Researcher: This site on a DUF4276 family protein from Nostocales mixes oily side chains with charged ones, so a binder must cover nonpolar surface without leaving buried polar groups unpartnered.

The target sequence is MTLAYIVLEGNIDQEILQKLLPKHLLQDVKFVVGNGQYQVRSLASSLLATRNTPVILILDADTDNESQIFEKQDLINYLLRRASAGIPFQASLAVPQIEIILIQDKSLIEKIAQRQFNDLEWKFAQSKPKEFLETVLGKEQSINEKIFSNINDEQIKILQQHPLIQEIMEFLSSLTPSFVAIN

The starting 63-residue minibinder is MTEEERKAREQMKIDAKVFTKAFMSGEPPTPKQRAILERYLAAVERDPDAQSFIPFVRAALAR

Computed backbone of the complex, before any changes:
């Protein structure tokens, strides 16, 4: 039985989440990867409407402009709300792209890339993390491998603290009753 | 969207990749790269959604 669907824009996004989300939260979760944001929104709406199953929709904001982020978030929430019929859902925007999670530690990326980055280059990384990583670490398919093979469990815990990861963990946890001892 | 608009968007995507590689290389652009970067700068200057690229493209060209 499927606990929830996580709907994403790409396989690279799925790999990041599989590495960072606790495995016990993913046990009955299915990943659904679409092609482009309109297809991904449509898949999420369809799953909510036809499967009676919670959905997490994760999209790149593709901007760092706060007004555009809020407008996009509100529009997506409205569209999913109309499809859900009371089924829990969450739409989360990665700002500006999900790869921002991978570049929280400049020194780590400089070590992996074997070069230093000046302030302008690092500002570019914050604006275009996917393009930055593809350029300095190589092909999209190898980025996750290079980063995750070079970090330890403590550093994974730091990446897990990113607000997007925490939002997903909180939503998934809310779908299974937690047992809490009252003291 | 016209066919000419579609081709221009696709060309802009191609030019963006040339720009990113040149910018992150730290090296002066080659004459061919410089021509592409000048075209790309003109395109991002006209595109309201791409204005954030301008300082980075200018930095690559200034080398």
């Amino acid at each position: 039985m499927t606990l929830a669907y996580i709907v994403l824009e790409g396989n690279i996004d799925q790999e990041i989440l599989q590495k960072l989300l606790p495995k016990h939260l993913l046990q009955d979760v299915k990943f659904v990867v679409g092609n482009g944001q309109y297809q991904v929104r449509s898949l999420a709406s369809s799953l909510l409407a036809t499967r009676n199953t919670p959905v997490i929709l994760i999209l790149d904001a593709d901007t760092d402009n706060e007004s555009q982020i809020f407008e996009k978030q509100d529009l997506i929430n409205y569209l999913l709300r109309r499809a859900s019929a009371g089924i829990p859902f969450q739409a989360s925007l990665a700002v500006p792209q999900i790869e921002i999670i991978l570049i929280q530690d400049k020194s780590l990326i400089e070590k992996i890339a074997q070069r230093q980055f000046n302030d302008l280059e690092w500002k570019f990384a914050q604006s275009k993390p996917k393009e930055f990583l593809e350029t300095v670490l190589g092909k999209e398919q190898s980025i996750n491998e290079k980063i995750f093979s070079n970090i330890n469990d403590e550093q994974i815990k730091i990446l897990q603290q990113h607000p997007l990861i925490q939002e997903i963990m909180e939503f998934l946890s809310s779908l299974t009753p937690s047992f809490v001892a009252i003291n | 969207m016209t066919e000419e608009e579609r081709k221009a968007r696709e060309q802009m995507k191609i030019d963006a990749k040339v720009f990113t590689k040149a910018f992150m290389s730290g090296e002066p652009p080659t004459p061919k790269q410089r021509a592409i970067l000048e075209r790309y700068l003109a395109a991002v200057e006209r595109d309201p959604d791409a204005q954030s690229f301008i300082p980075f493209v200018r930095a690559a060209l200034a080398r």

Modeller: The structures and binding effects here, however plausible, are computed rather than measured. Each step alters the reference, the best binder so far, and is compared with it. Substituted residues are always the binder's, and their contact partners the target's.

Researcher: The first step combines Thr20→Asp, Phe23→Leu and Met24→Ile in helix 1. All three original residues touch target Phe124, and Met24 also reaches Phe117, Glu121, Phe132 and Thr135. True or false: this strengthens binding.

Modeller: False; predicted binding is far weaker, with no reliable pose. Placing a carboxylate near target Glu131 while reshaping two hydrophobic contacts may be too disruptive.

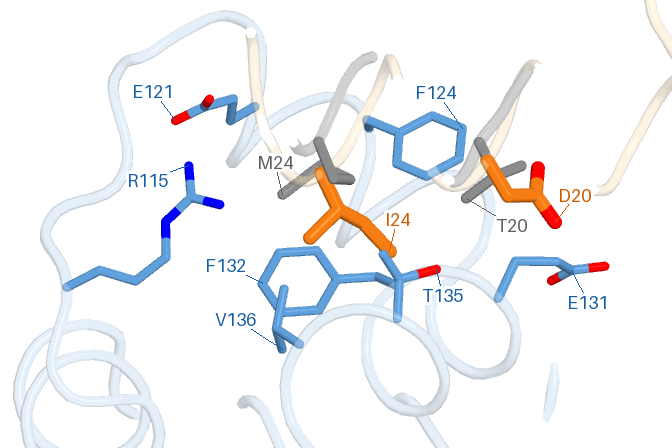
Met24→Ile and Thr20→Asp are overlaid on the reference pose near Phe124 and Glu131, with old side chains gray, new ones orange and target residues blue. Here and below, any dashes link polar atoms that lie close in one sampled model; the description keeps to bonds found in a majority of the models.

Researcher: What follows if Thr20→Asp and Met24→Ile come instead with Phe56→Val? Phe56, in helix 3, lies against target Leu120, Lys123 and Phe124.

Modeller: Modelled binding again becomes much weaker, with no dependable placement. Keeping binder Phe23 does not rescue this combination.

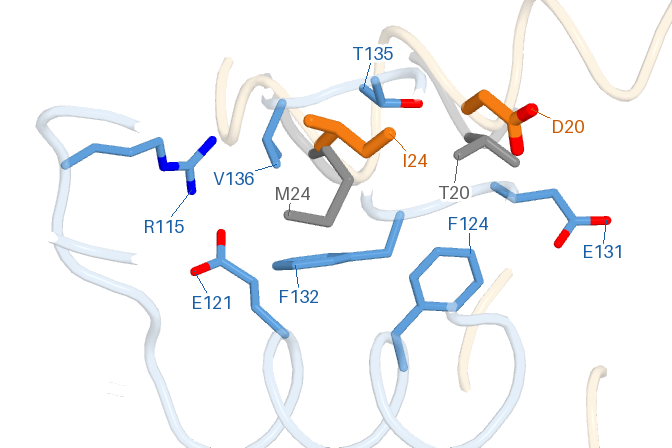
Met24→Ile and Thr20→Asp are overlaid on the reference pose beside target Phe124, Glu131 and Phe132.

Researcher: Is Thr20→Phe with Ala42→Glu beneficial, detrimental or neutral? Thr20 touches target Phe124 and Glu131; Ala42, in helix 2, has no persistent contact.

Modeller: Strongly detrimental in the prediction, and the pose is uncertain. A ring may crowd position 20, though the new glutamate could contribute.

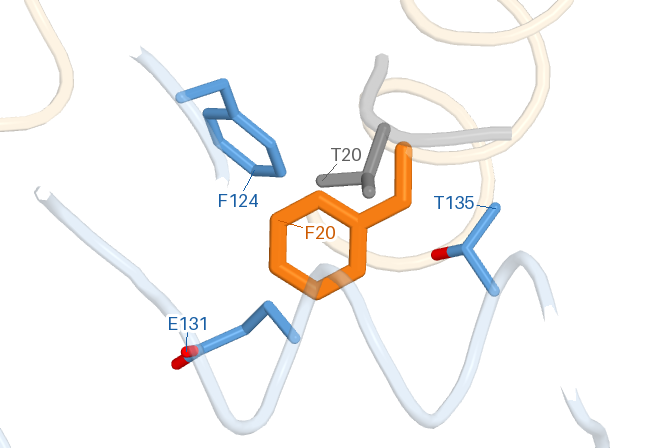
Thr20→Phe is shown with target Phe124, Glu131 and Thr135.

Researcher: Would you expect Phe56→Ile and Ala59→Gly to help? Both sit by target Leu120, which Ala59 only grazes.

Modeller: No, they are expected to hinder engagement severely, and no clear pose emerges. Isoleucine lacks the ring's broad face, and glycine may loosen helix 3.

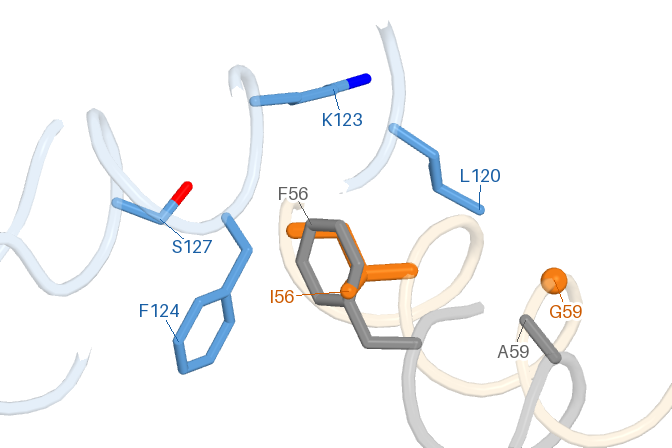
Phe56→Ile and Ala59→Gly appear beside target Leu120, Lys123 and Phe124.

Researcher: Met24→Leu changes the residue among the target's phenylalanines, and Asp49→Ala a loop residue without lasting contacts. True or false: the binder now binds less well.

Modeller: False; it is predicted to bind better and becomes the reference. Leu24 keeps the backbone hydrogen bond to target Arg115 and trades Phe117 for Val136. Binder Arg63 gains a salt bridge to Glu121, while Thr20 leaves Glu131. Ala49 makes no stable contact, but removing a charge could matter, so neither substitution earns sole credit.

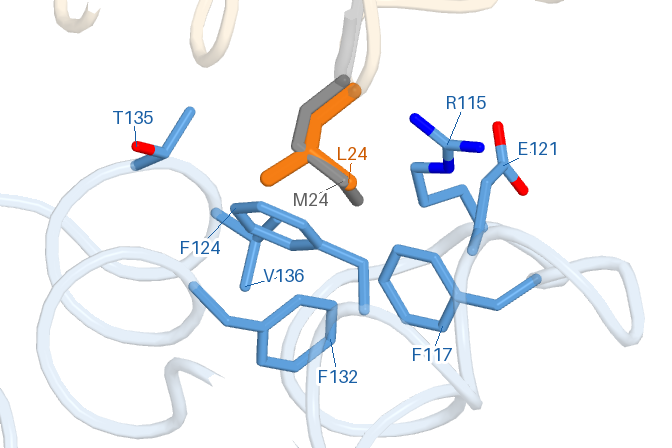
Met24→Leu is shown among target Arg115, Phe117, Phe132 and Val136.

Researcher: Next come Phe19→His, Phe53→Glu and Phe56→Leu. Phe19 and Phe56 meet target Phe124, and Phe53, in helix 3, meets Lys128. True or false: binding strengthens.

Modeller: False; computed binding is far weaker, without a trustworthy pose. Less hydrophobic cover for Phe124 is a plausible cause.

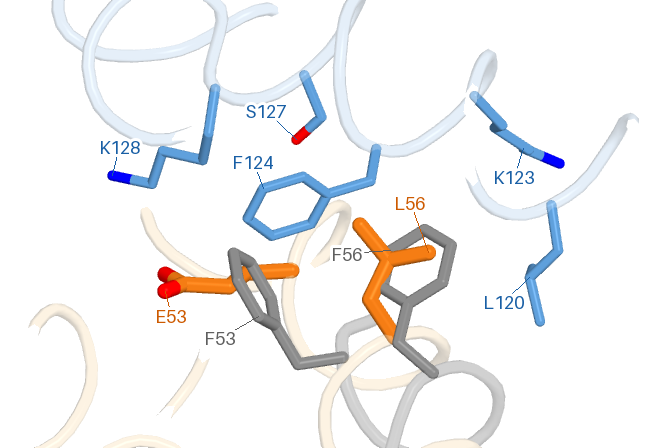
Phe56→Leu and Phe53→Glu appear with target Phe124 and Lys128.

Researcher: What consequence do Phe23→Ile and Arg63→Tyr have? Phe23 contacts target Leu120, Glu121 and Phe124, and the terminal Arg63 pairs with Glu121.

Modeller: Predicted binding becomes much weaker. Ile23 retains Leu120 and Phe124, but Tyr63 merely brushes Asn118. Binder Ala59 settles against Leu120, while Leu24 loses Val136. Giving up both the ring's contact and the salt bridge with Glu121 may explain the drop.

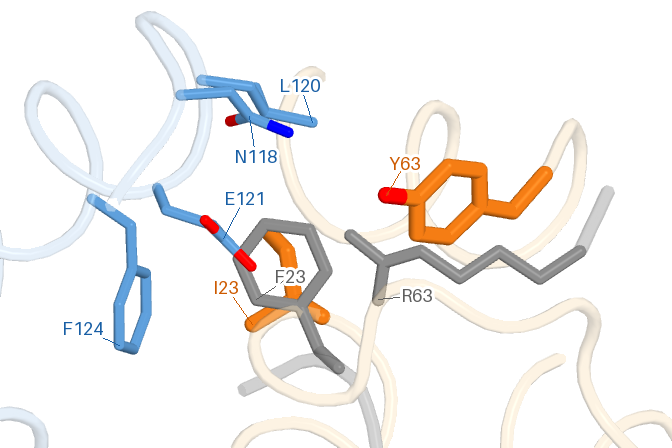
Phe23→Ile and Arg63→Tyr are shown with target Asn118, Leu120 and Glu121.

Researcher: Choose a label for Lys21→Arg with Phe23→Leu. Lys21 skims target Thr135, and Phe23 spans Leu120, Glu121 and Phe124.

Modeller: Highly detrimental, as modelled, with no settled pose. Arginine preserves the charge, so I suspect the missing ring.

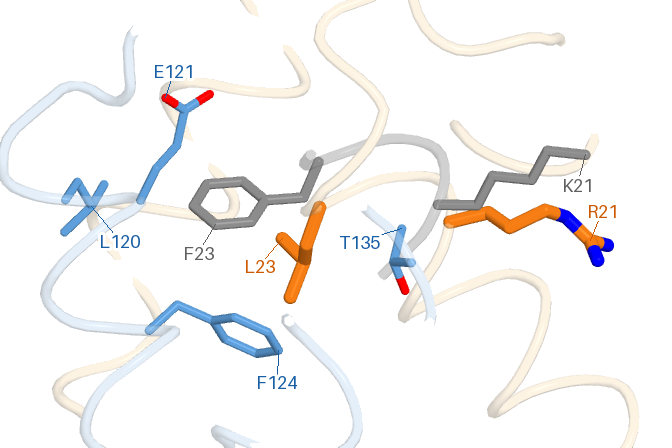
Phe23→Leu and Lys21→Arg are overlaid on the reference pose near target Phe124 and Thr135.

Researcher: Should Lys21→Gln with Leu24→Ala help? Lys21 is peripheral, whereas Leu24 touches target Glu121, Phe124, Phe132, Thr135 and Val136.

Modeller: No, predicted engagement suffers greatly, and placement is unreliable. Alanine is probably too short to fill that hydrophobic patch.

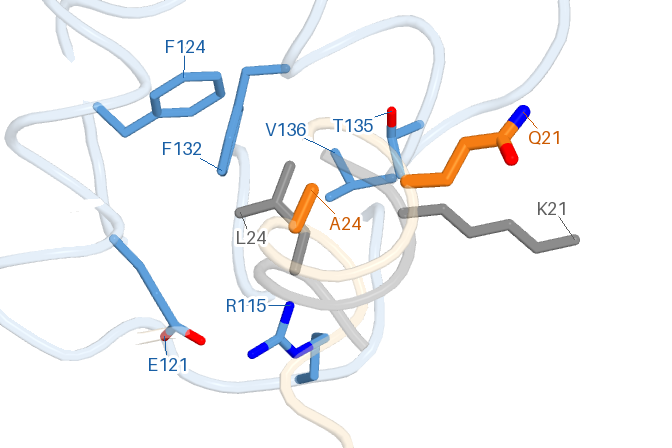
Leu24→Ala and Lys21→Gln appear beside target Phe132, Thr135 and Val136.

Researcher: Thr20→Leu replaces a contact with target Phe124, and Pro55→Thr a glancing one with Leu120. True or false: binding falls below the reference.

Modeller: True, it is predicted to fall far below, with no convincing pose. Position 20 may have little room, although replacing proline could also alter helix 3.

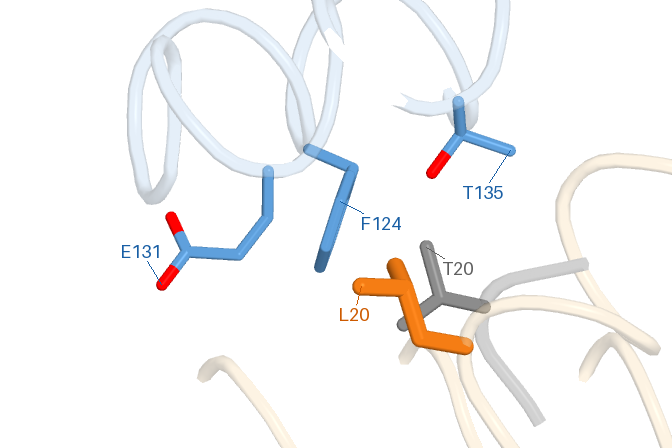
Thr20→Leu is shown with target Phe124, Glu131 and Thr135.

Researcher: Take Ala16→Gly and Phe56→Trp. Ala16, in helix 1, has no regular partner; Phe56 rests on target Leu120, Lys123 and Phe124. True or false: these strengthen binding.

Modeller: True, predicted binding improves, making this the reference. Trp56 keeps those contacts, adds Ser127 and hydrogen-bonds to the Leu120 backbone, which phenylalanine's ring cannot do. Gly16 grazes target Glu131, and binder Thr20 now touches and hydrogen-bonds to that glutamate. Either region could supply the gain.

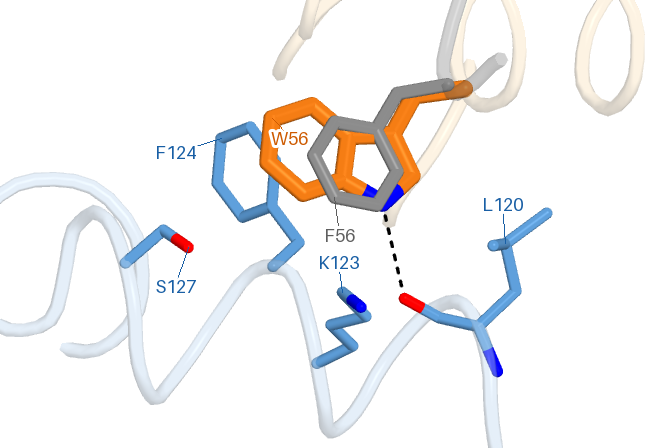
Phe56→Trp appears with target Leu120, Lys123, Phe124 and Ser127.

Researcher: What do Phe19→Trp and Arg63→His do? Phe19 leans on target Phe124; Arg63 pairs with Glu121 but lies near the similarly charged Arg115.

Modeller: Computed binding becomes far weaker, and the pose is unresolved. The larger ring may not fit, and histidine is a poor salt-bridge partner.

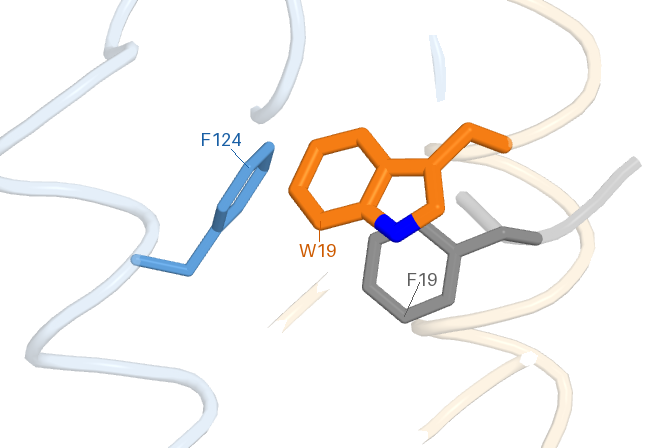
Phe19→Trp is shown beside target Phe124.

Researcher: Which label suits Leu24→Phe, Phe53→Trp and Trp56→Ile? Leu24 sits by target Phe132, Phe53 touches Lys128, and Trp56 bonds to Leu120.

Modeller: Detrimental, by a large predicted margin. Trp53 adds contacts with Phe124 and Ser127, but the hydrogen bonds to Arg115 and Leu120 vanish, as do the Glu121 salt bridge and binder Thr20's packing against Glu131. Redistributing bulk may shift how the helices sit.

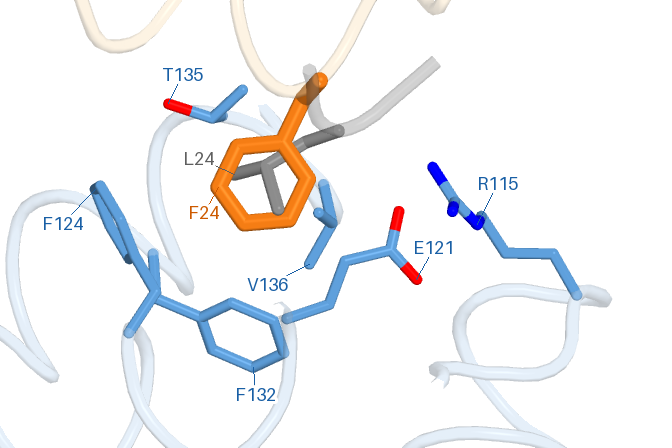
Leu24→Phe appears among target Arg115, Phe124 and Phe132.

Researcher: Would Phe19→Leu, Phe53→Ile and Arg63→Asp help? The current residues meet target Phe124, Lys128 and Glu121, respectively.

Modeller: No, engagement is expected to be much poorer, with no credible pose. Two rings are gone, and aspartate could repel Glu121.

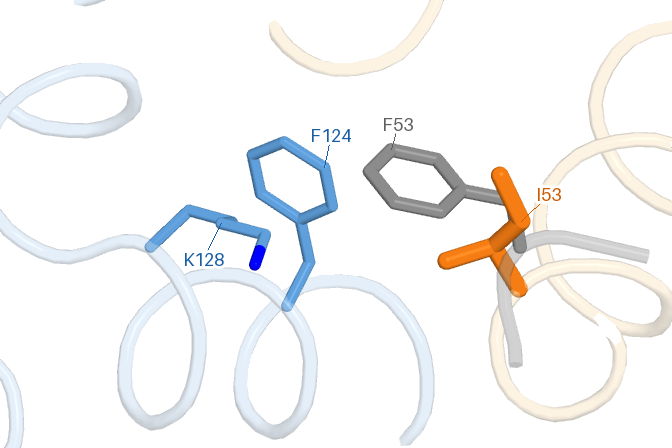
Phe53→Ile is overlaid on the reference pose near target Phe124 and Lys128.

Researcher: Consider Leu24→Met with Ala50→Gly. Leu24 reaches target Val136, while Ala50, in a loop, has no consistent contact. True or false: this binds less well.

Modeller: True, far less well in the prediction. Met24 swaps Val136 for Phe117, binder Thr20 and Trp56 lose their hydrogen bonds, and Phe23 loses Glu121. Methionine still makes broad contact, so loop flexibility from glycine, or this particular combination, may be responsible.

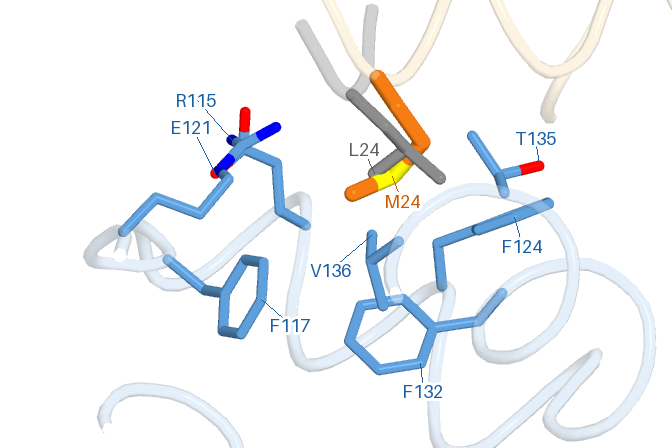
Leu24→Met is shown with target Phe117, Phe132 and Val136.

Researcher: Now Leu24→Met joins Phe53→Gln and Trp56→Phe, replacing residues that touch target Val136, Lys128 and Leu120, respectively. True or false: binding strengthens.

Modeller: True, modelled binding improves, and this becomes the reference. Gln53 keeps Lys128 and hydrogen-bonds to Ser127. New hydrogen bonds also reach a target loop: from the backbones of binder Pro48 and Ala49 to target Asn65 and Thr63, and from binder Ser52 to Asp64. These may outweigh the losses, which include the Leu120 and Glu131 hydrogen bonds and the Glu121 salt bridge. Methionine is evidently acceptable here, though no substitution is isolated.

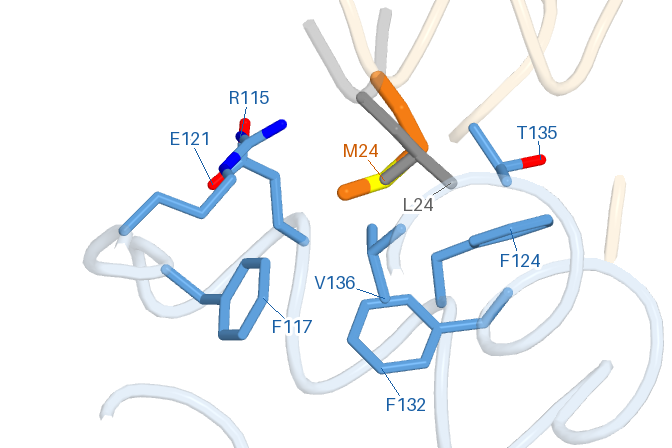
Leu24→Met appears beside target Arg115, Phe117 and Phe132.

Researcher: What consequence do Lys21→Asn and Ala59→Ser have? The old residues only brush target Thr135 and Leu120, respectively.

Modeller: Essentially none for predicted binding, so the reference stays. Both contacts remain marginal, which probably explains the tolerance.

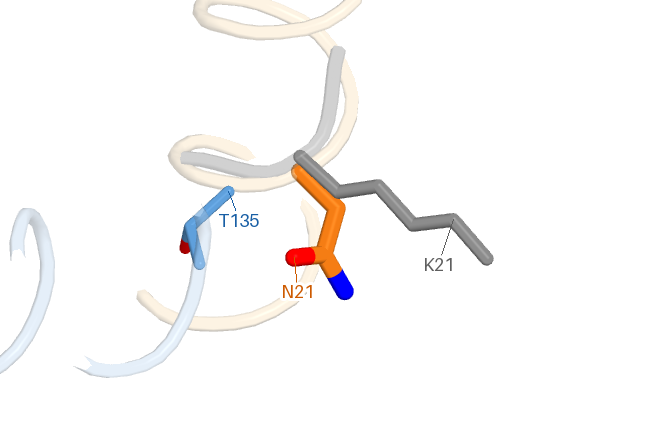
Lys21→Asn is shown near target Thr135.

Researcher: Which design ranks best overall?

Modeller: The one differing from the start by Ala16→Gly, Asp49→Ala and Phe53→Gln. It is predicted to bind far better than the start, with a confidently modelled interface.

Its sequence is MTEEERKAREQMKIDGKVFTKAFMSGEPPTPKQRAILERYLAAVERDPAAQSQIPFVRAALAR

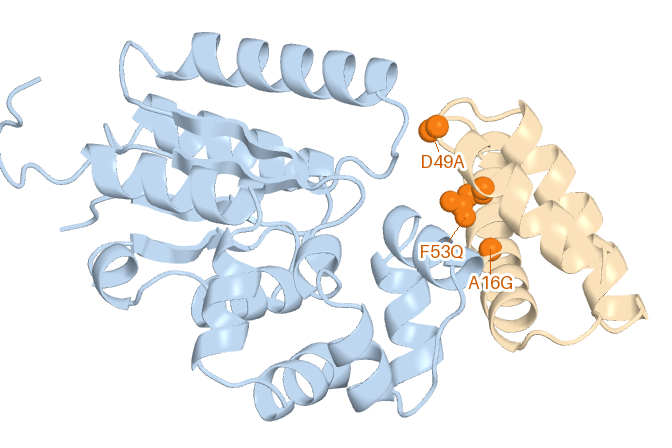
The whole complex shows the target in pale blue, the binder in pale orange and side chains differing from the start as orange spheres.

Researcher: What does this target want from a binder?

Modeller: The predictions favor a hydrophobic center with a polar rim. Binder Phe19, Thr20, Phe23 and an aromatic residue at 56, phenylalanine or tryptophan, surround target Phe124. Position 24 takes methionine or leucine, depending on context, against target Phe132, with its backbone bonded to Arg115. At the rim, the best design uses Gln53 to reach Ser127, and Pro48, Ala49 and Ser52 to hold the target loop.

The predictions disfavor charge or bulk at 20, replacing phenylalanine at 19 or 23, aliphatic residues at 56, and alanine, isoleucine or phenylalanine at 24. Because every step combines substitutions, these preferences remain inferences.